A minibinder against a Sinorhizobium phospholipase/carboxylesterase

The surface this minibinder covers on the Sinorhizobium phospholipase/carboxylesterase is a largely hydrophobic strand, flanked by helices and loops. The binder, 65 residues long, pairs its second strand with that strand and lays its second helix against a neighbouring target helix. All structures and changes in binding described here come from computation, and none has been measured.

Target sequence: MALARESISANGFVLACGLKDMLVVGYSSGAIFGTALLALAPENFVGAILLRPQPISDDFTFPELSGKPVLIISGLRDNRREPQHASQVAEQLIAAIAVVTHHALDSGHGWAANDDDLVLARPWMDENFPT

Starting binder: METERQRRLREAAEELRRRFKDRFEVIRNPKGDSLILIFNLSEEDEENLGEIAEEVLRVLKKHGF

This is the structural model for those sequences.
């Protein structure tokens, strides 16, 4: 099944923010994949948005991330994640000197209604990538 | 007007879109100096995340990143 692709549309993110270089955005399995990319090639990415992530492993260690901003959005009713998954990812990233922002939505595993994930992501983008 | 870095970003984005069209969205700003790489991976892709990551990184390295 296709994910909520309309919720990640380019028009709201790219035209209004001062982002330069490459940002990773991952949802569910894509969030796990996004952490893998950040770990394998930190020099390529200026930050990440991780929606409904879980850690690659319980004791995973990131390379030094040098203050890179990372946004984590979890769902309080997410039956496909354990309650500690988002905080585990956050702790692993913080241990590597990333700057983590974590929001927990009153939602399940899927996209929150009314694009609440994007509503949270937009001000984070503006703050971390100002024009 | 396009810098060498902007050209490399454009060429990398074009190759990533060709290779991963339905699993991968690449958003480039109009100035051409940024990309947002959005991963809409399927359940089938979950079994191949390592291979997909290597392929993405190989494309980026090919274009100087």
């Amino acid at each position: 099944m296709a994910l909520a692709r309309e919720s990640i549309s380019a028009n709201g993110f790219v035209l209004a923010c001062g982002l330069k270089d490459m940002l990773v955005v991952g949802y569910s399995s894509g969030a796990i994949f996004g952490t893998a990319l950040l770990a394998l090639a930190p020099e390529n990415f200026v930050g990440a948005i991780l929606l409904r992530p879980q850690p690659i492993s319980d004791d995973f260690t990131f390379p030094e991330l040098s203050g890179k901003p990372v946004l984590i959005i979890s769902g309080l009713r997410d039956n496909r994640r354990e309650p500690q998954h988002a905080s585990q990812v956050a702790e692993q990233l913080i241990a590597a000197i990333a700057v983590v922002t974590h929001h927990a939505l009153d939602s399940g595993h899927g996209w929150a209604a009314n694009d609440d994930d994007l509503v949270l992501a937009r001000p984070w983008m503006d703050e971390n990538f100002p024009t | 007007m396009e810098t060498e870095r902007q050209r490399r970003l454009r060429e990398a984005a074009e190759e990533l879109r060709r290779r991963f069209k339905d699993r991968f969205e690449v958003i480039r700003n109009p100035k051409g100096d940024s990309l947002i790489l959005i991963f809409n991976l399927s359940e089938e892709d979950e079994e191949n995340l390592g291979e997909i990551a290597e392929e993405v990184l190989r494309v980026l390295k090919k274009h100087g990143f």

Each step makes one replacement in the parent, meaning the best design so far.

Problem: What does I38S, in the binder's second strand, do?

Solution: Predicted binding stays about level, and the starting design remains the parent. Ile38 rests against target Ile8 and Val25, whereas the small, polar serine finds no lasting partner. The binder shifts, and its Leu35 loses a backbone hydrogen bond to target Leu23. The contacts do not explain why these losses cost so little.

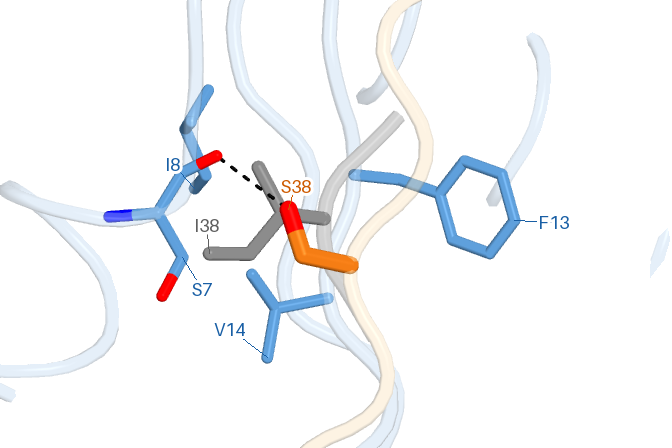
I38S near target Ile8, Phe13 and Val14, with the old binder overlaid on the new pose, the old side chain gray, the new one orange and target residues blue. These views use one predicted model apiece and draw its polar contacts as dashes; some don't hold up in repeat predictions, and the text doesn't count them.

Problem: How does I36V fare in the same strand?

Solution: It is predicted to boost binding, and this variant becomes the parent. Ile36 touches target Phe13, Val14, Leu19, Leu23 and Val25. Valine, one carbon smaller, keeps only Leu23 and Val25, while binder Ile27 gains contact with target Ser9. The smaller branched side chain may fit a crowded spot more comfortably.

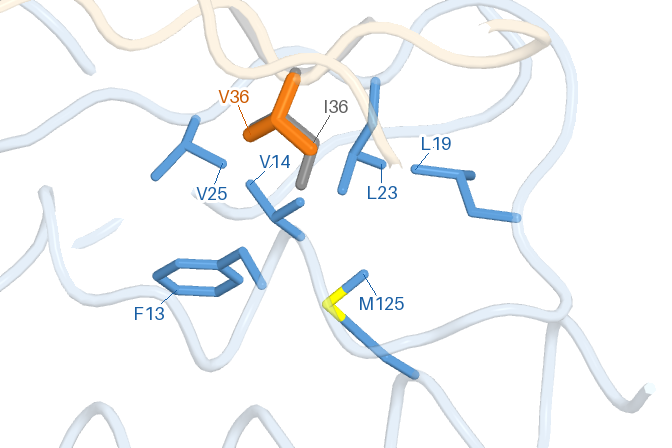
I36V among target Phe13, Val14, Leu19, Leu23 and Val25.

Problem: What about L35F, one position earlier?

Solution: This replacement is predicted to diminish binding sharply. Leu35 lies against target Met22, and its backbone hydrogen bonds to target Asp21 and Leu23. With phenylalanine, the binder cannot be placed reliably, perhaps because the ring disturbs the pairing of the strands.

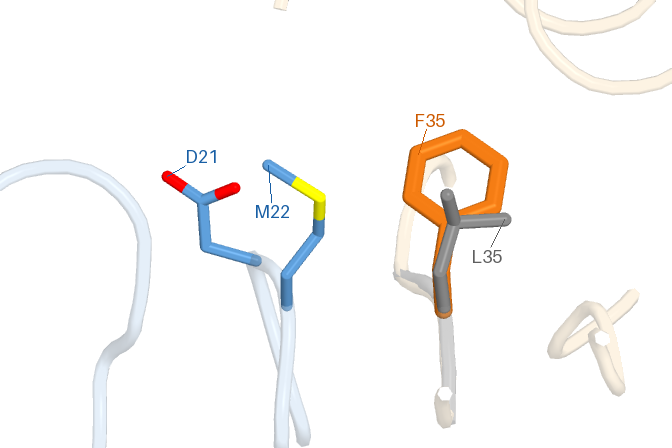
L35F beside target Asp21 and Met22.

Problem: Does R28L, in the binder's first strand, change anything?

Solution: It is predicted to diminish binding. Neither arginine nor leucine holds a steady contact with the target. Elsewhere, binder Asp33 gains a salt bridge to target Lys20, and binder Leu60 loses touch with target Phe45. Any effect is probably indirect.

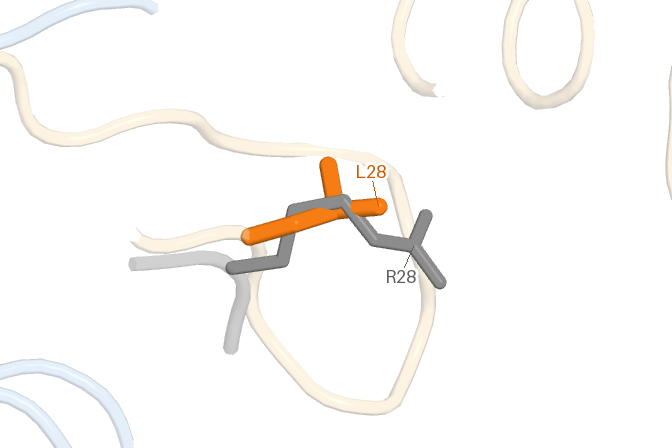
R28L, with no target residue near enough to draw.

Problem: What follows from D33L, in the loop before the binder's second strand?

Solution: Predicted binding falls steeply. In the parent, Asp33 makes a backbone hydrogen bond to target Asp21, while the variant has no dependable pose. Leucine could make the same bond, so the cause may lie in the side chain: aspartate suits turns and complements the charge of nearby target Lys20.

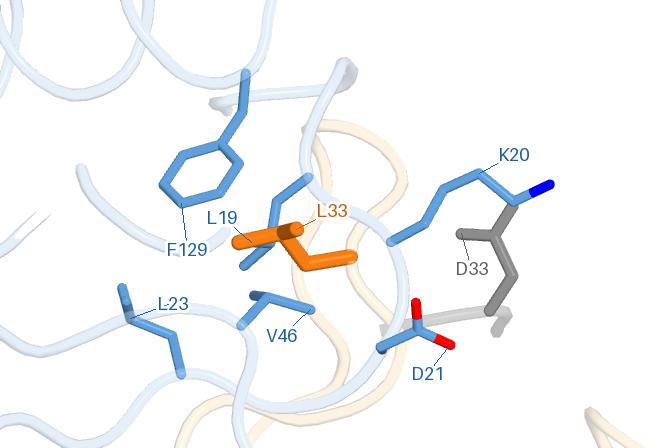
D33L overlaid on the parent's pose, near target Leu19, Lys20 and Asp21.

Problem: Back in the first strand, how does R28A compare with the parent?

Solution: Alanine is predicted to diminish binding greatly, leaving the binder's placement uncertain. Arg28 has no regular target partner, so contacts offer no explanation. Since leucine also does poorly here, the long, charged arginine may support the binder's own fold.

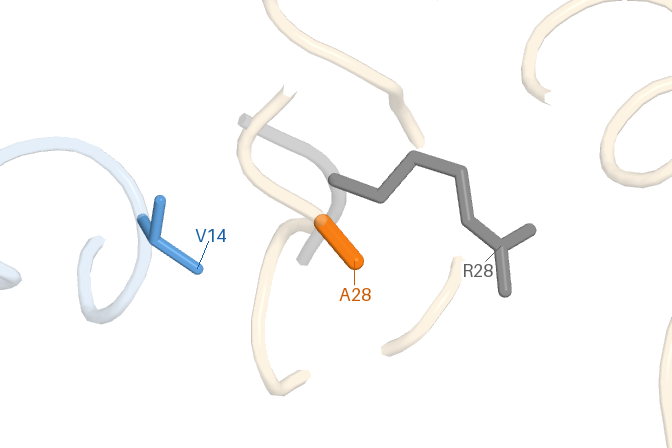
R28A overlaid on the parent's pose, near target Val14.

Problem: What is the effect of L37V, in the middle of the binder's second strand?

Solution: A large loss of binding is predicted. Binder Leu37 forms backbone hydrogen bonds with target Leu23 and Val25, and its side chain reaches target Phe45. No convincing complex emerges with valine, which generally suits strands but may be too short to fill this space.

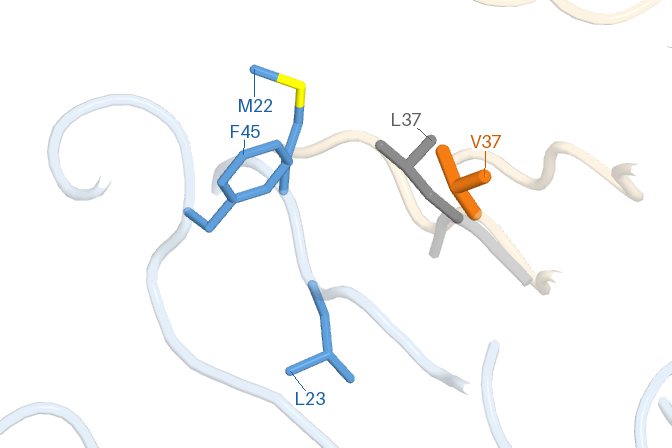
L37V overlaid on the parent's pose, by target Met22, Leu23 and Phe45.

Problem: How does the binder respond to I27R, in its first strand?

Solution: The change is predicted to diminish binding severely. Ile27 sits against target Ser9 and Val14, and the arginine variant finds no clear docking position. A long, charged side chain is plausibly a poor match for this partly hydrophobic patch.

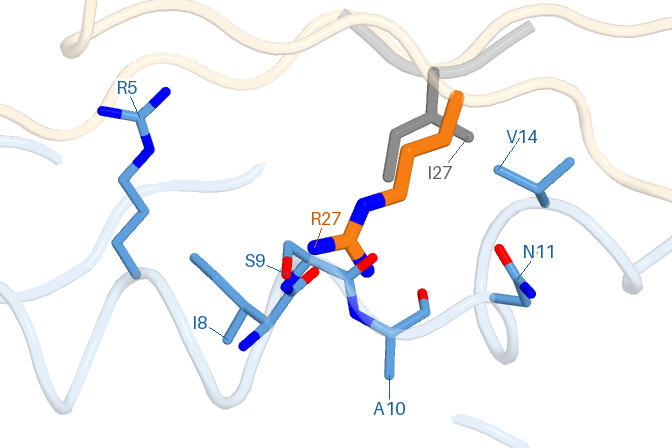
I27R overlaid on the parent's pose, near target Ser9, Ala10 and Val14.

Problem: What happens with P30F, in the loop between the binder's strands?

Solution: Binding is expected to be far weaker, and the modelled pose is unreliable. Pro30 makes no persistent target contact in this parent. Proline restricts the backbone, so it may shape the loop in a way that phenylalanine cannot.

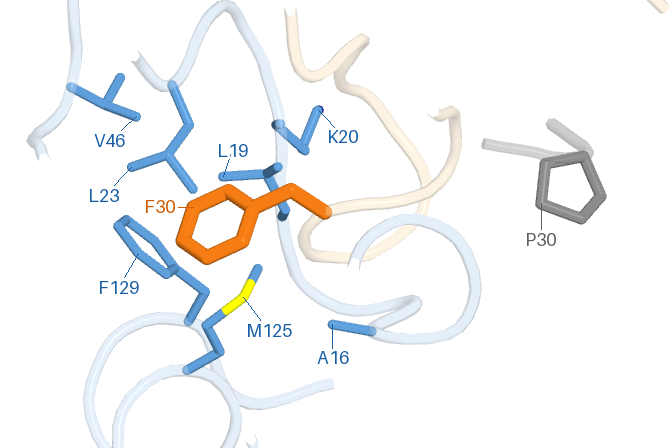
P30F overlaid on the parent's pose, near target Ala16, Leu19 and Lys20.

Problem: Moving to the binder's second helix, what does A53L do?

Solution: It is predicted to diminish binding heavily. Ala53 tucks against target Phe33, and with leucine no trustworthy arrangement appears. The helices may approach too closely here to admit much more than a methyl group.

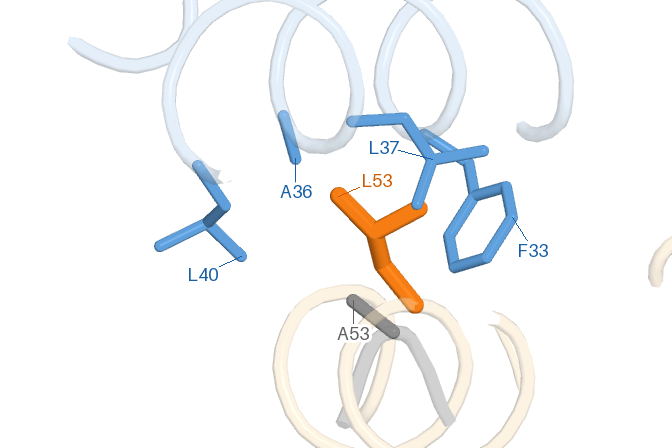
A53L overlaid on the parent's pose, facing target Phe33, Ala36, Leu37 and Leu40.

Problem: And L37F, back in the second strand?

Solution: Computed binding drops a long way. In place of leucine's strand pairing and its contact with target Phe45, there is no well-defined pose. With both a smaller and a larger side chain faring badly, this position seems to need leucine's particular size and shape.

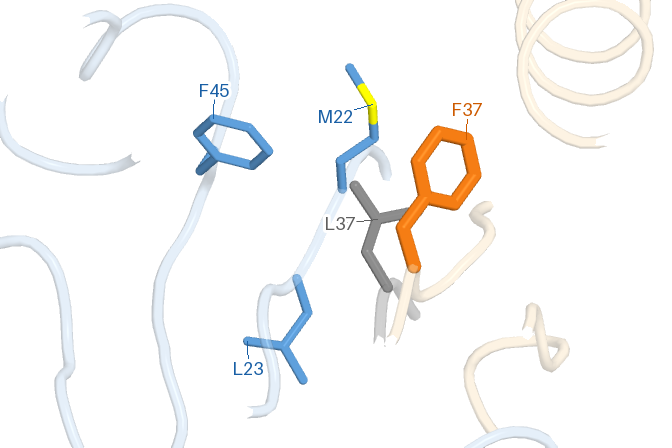
L37F overlaid on the parent's pose, by target Met22, Leu23 and Phe45.

Problem: What comes of F65Q, at the binder's last residue?

Solution: Glutamine is predicted to diminish binding greatly. Phe65 leans on target Met22, and the variant cannot be positioned with confidence. Aromatic rings pack well against methionine, and a polar amide probably cannot supply the same cover.

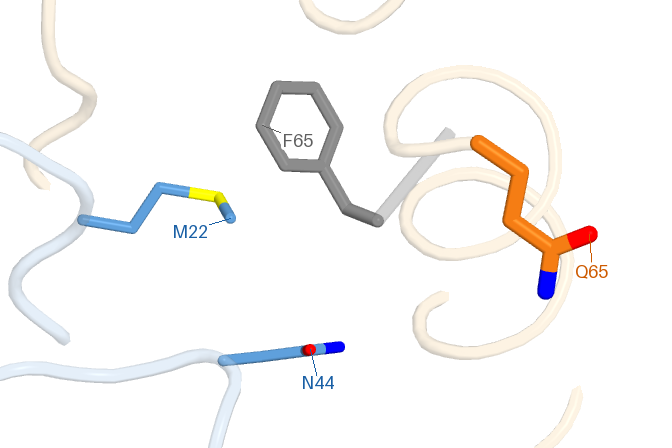
F65Q overlaid on the parent's pose, near target Met22 and Asn44.

Problem: How does I52Y, in the second helix, fare?

Solution: It is predicted to boost binding strongly, and it joins I36V in the new parent. Tyrosine meets target Phe33, as isoleucine does. Binder Val56 now also reaches target Phe33 and Leu37, while binder Leu37 trades target Phe45 for Met22. Contact between the aromatic rings may seat the helix more snugly.

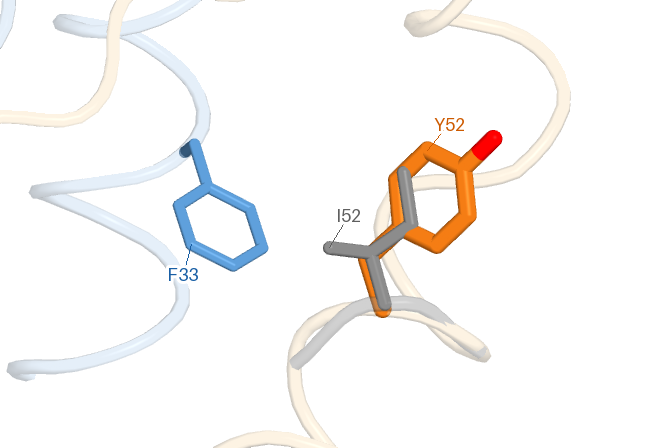
I52Y next to target Phe33.

Problem: What does N40S do, in the loop after the binder's second strand?

Solution: Serine is predicted to diminish binding by a wide margin. Asn40 only grazes target Ser7, and serine brushes target Arg5 and Tyr27 just as lightly. Binder Phe39 gains a backbone hydrogen bond to target Tyr27, while binder Leu37 loses target Met22. These modest changes do not account for so large a drop.

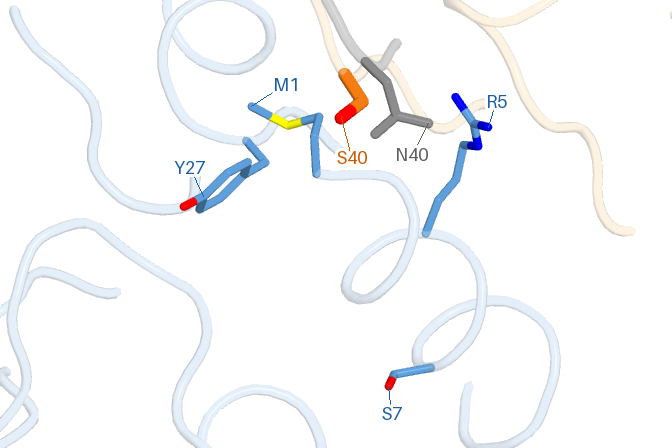
N40S near target Arg5, Ser7 and Tyr27.

Problem: What about A53F, next to the binder's new tyrosine?

Solution: Much weaker binding is predicted. Alanine fits against target Phe33, whereas phenylalanine leaves the binder without a credible pose. This again suggests limited room between the helices.

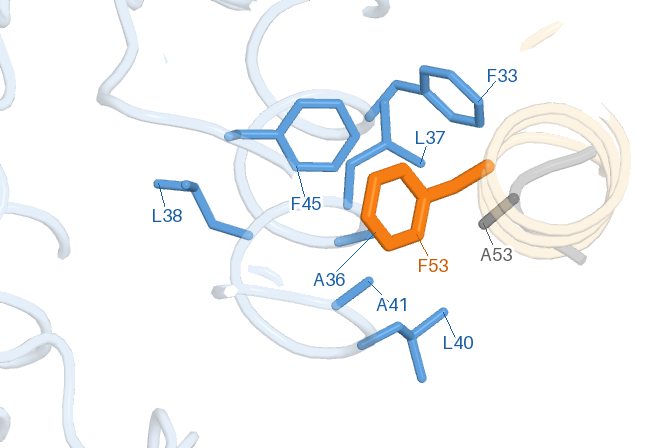
A53F overlaid on the parent's pose, facing target Phe33, Ala36, Leu37 and Leu40.

Problem: How does A53L behave now that the parent carries Tyr52?

Solution: Once more it is predicted to diminish binding sharply. This time the binder docks, and leucine extends beyond target Phe33 to Ala36, Leu37 and Leu40. However, binder Ser42 loses its backbone hydrogen bond to target Ser29, binder Leu49 loses target Ile32, and binder Leu37 moves from target Met22 to Phe45. The added bulk seems to gain local contact at the expense of the wider fit.

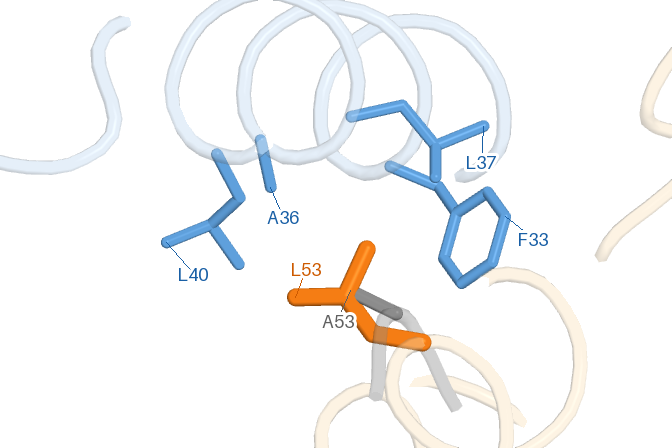
A53L with target Phe33, Ala36, Leu37 and Leu40.

Problem: What happens when V36I returns isoleucine to the second strand?

Solution: The reversal is predicted to diminish binding greatly. Val36 contacts target Val25, whereas isoleucine meets target Leu3 instead, and binder Leu37 loses target Met22. Valine is thus favored with either residue at binder position 52, possibly because the extra carbon crowds the paired strands.

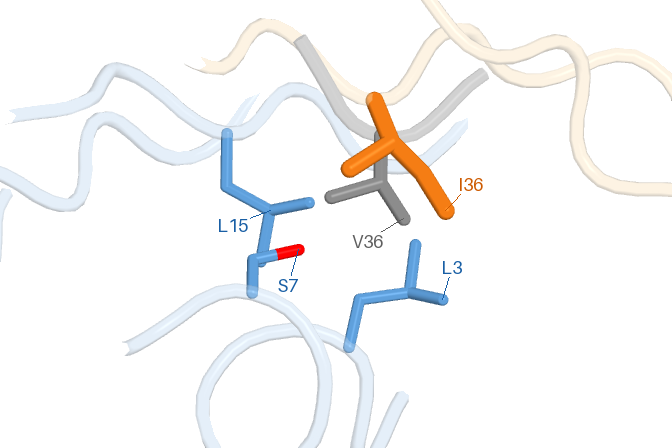
V36I near target Leu3, Ser7 and Leu15, with the old binder overlaid on the new pose.

The best design of the series carries I36V and I52Y. It has a confidently modelled interface and is predicted to bind far better than the start.

Final binder: METERQRRLREAAEELRRRFKDRFEVIRNPKGDSLVLIFNLSEEDEENLGEYAEEVLRVLKKHGF

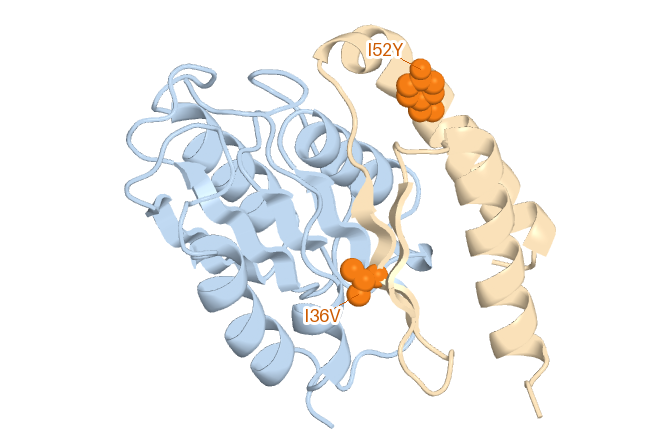
The whole final complex, with the target pale blue, the binder pale orange and the side chains from I36V and I52Y as orange spheres.

The predictions favor a binder whose Asp33, Leu35, Leu37 and Phe39 pair their backbones with target Asp21, Leu23 and Val25. The binder's strand wants closely sized hydrophobic side chains: leucine at 35 and 37, and valine at 36. On its second helix, tyrosine at 52 and a small alanine at 53 suit target Phe33, with binder Leu49 and Val56 packing alongside.

Around that core, the predictions favor keeping the binder's hydrophobic Ile27 and Phe65, along with Arg28, Pro30 and Asn40, although these last three make little direct contact. They argue against bulk at binder position 53, phenylalanine at 35 or 37, leucine at 33, and charged or polar replacements at 27 and 65.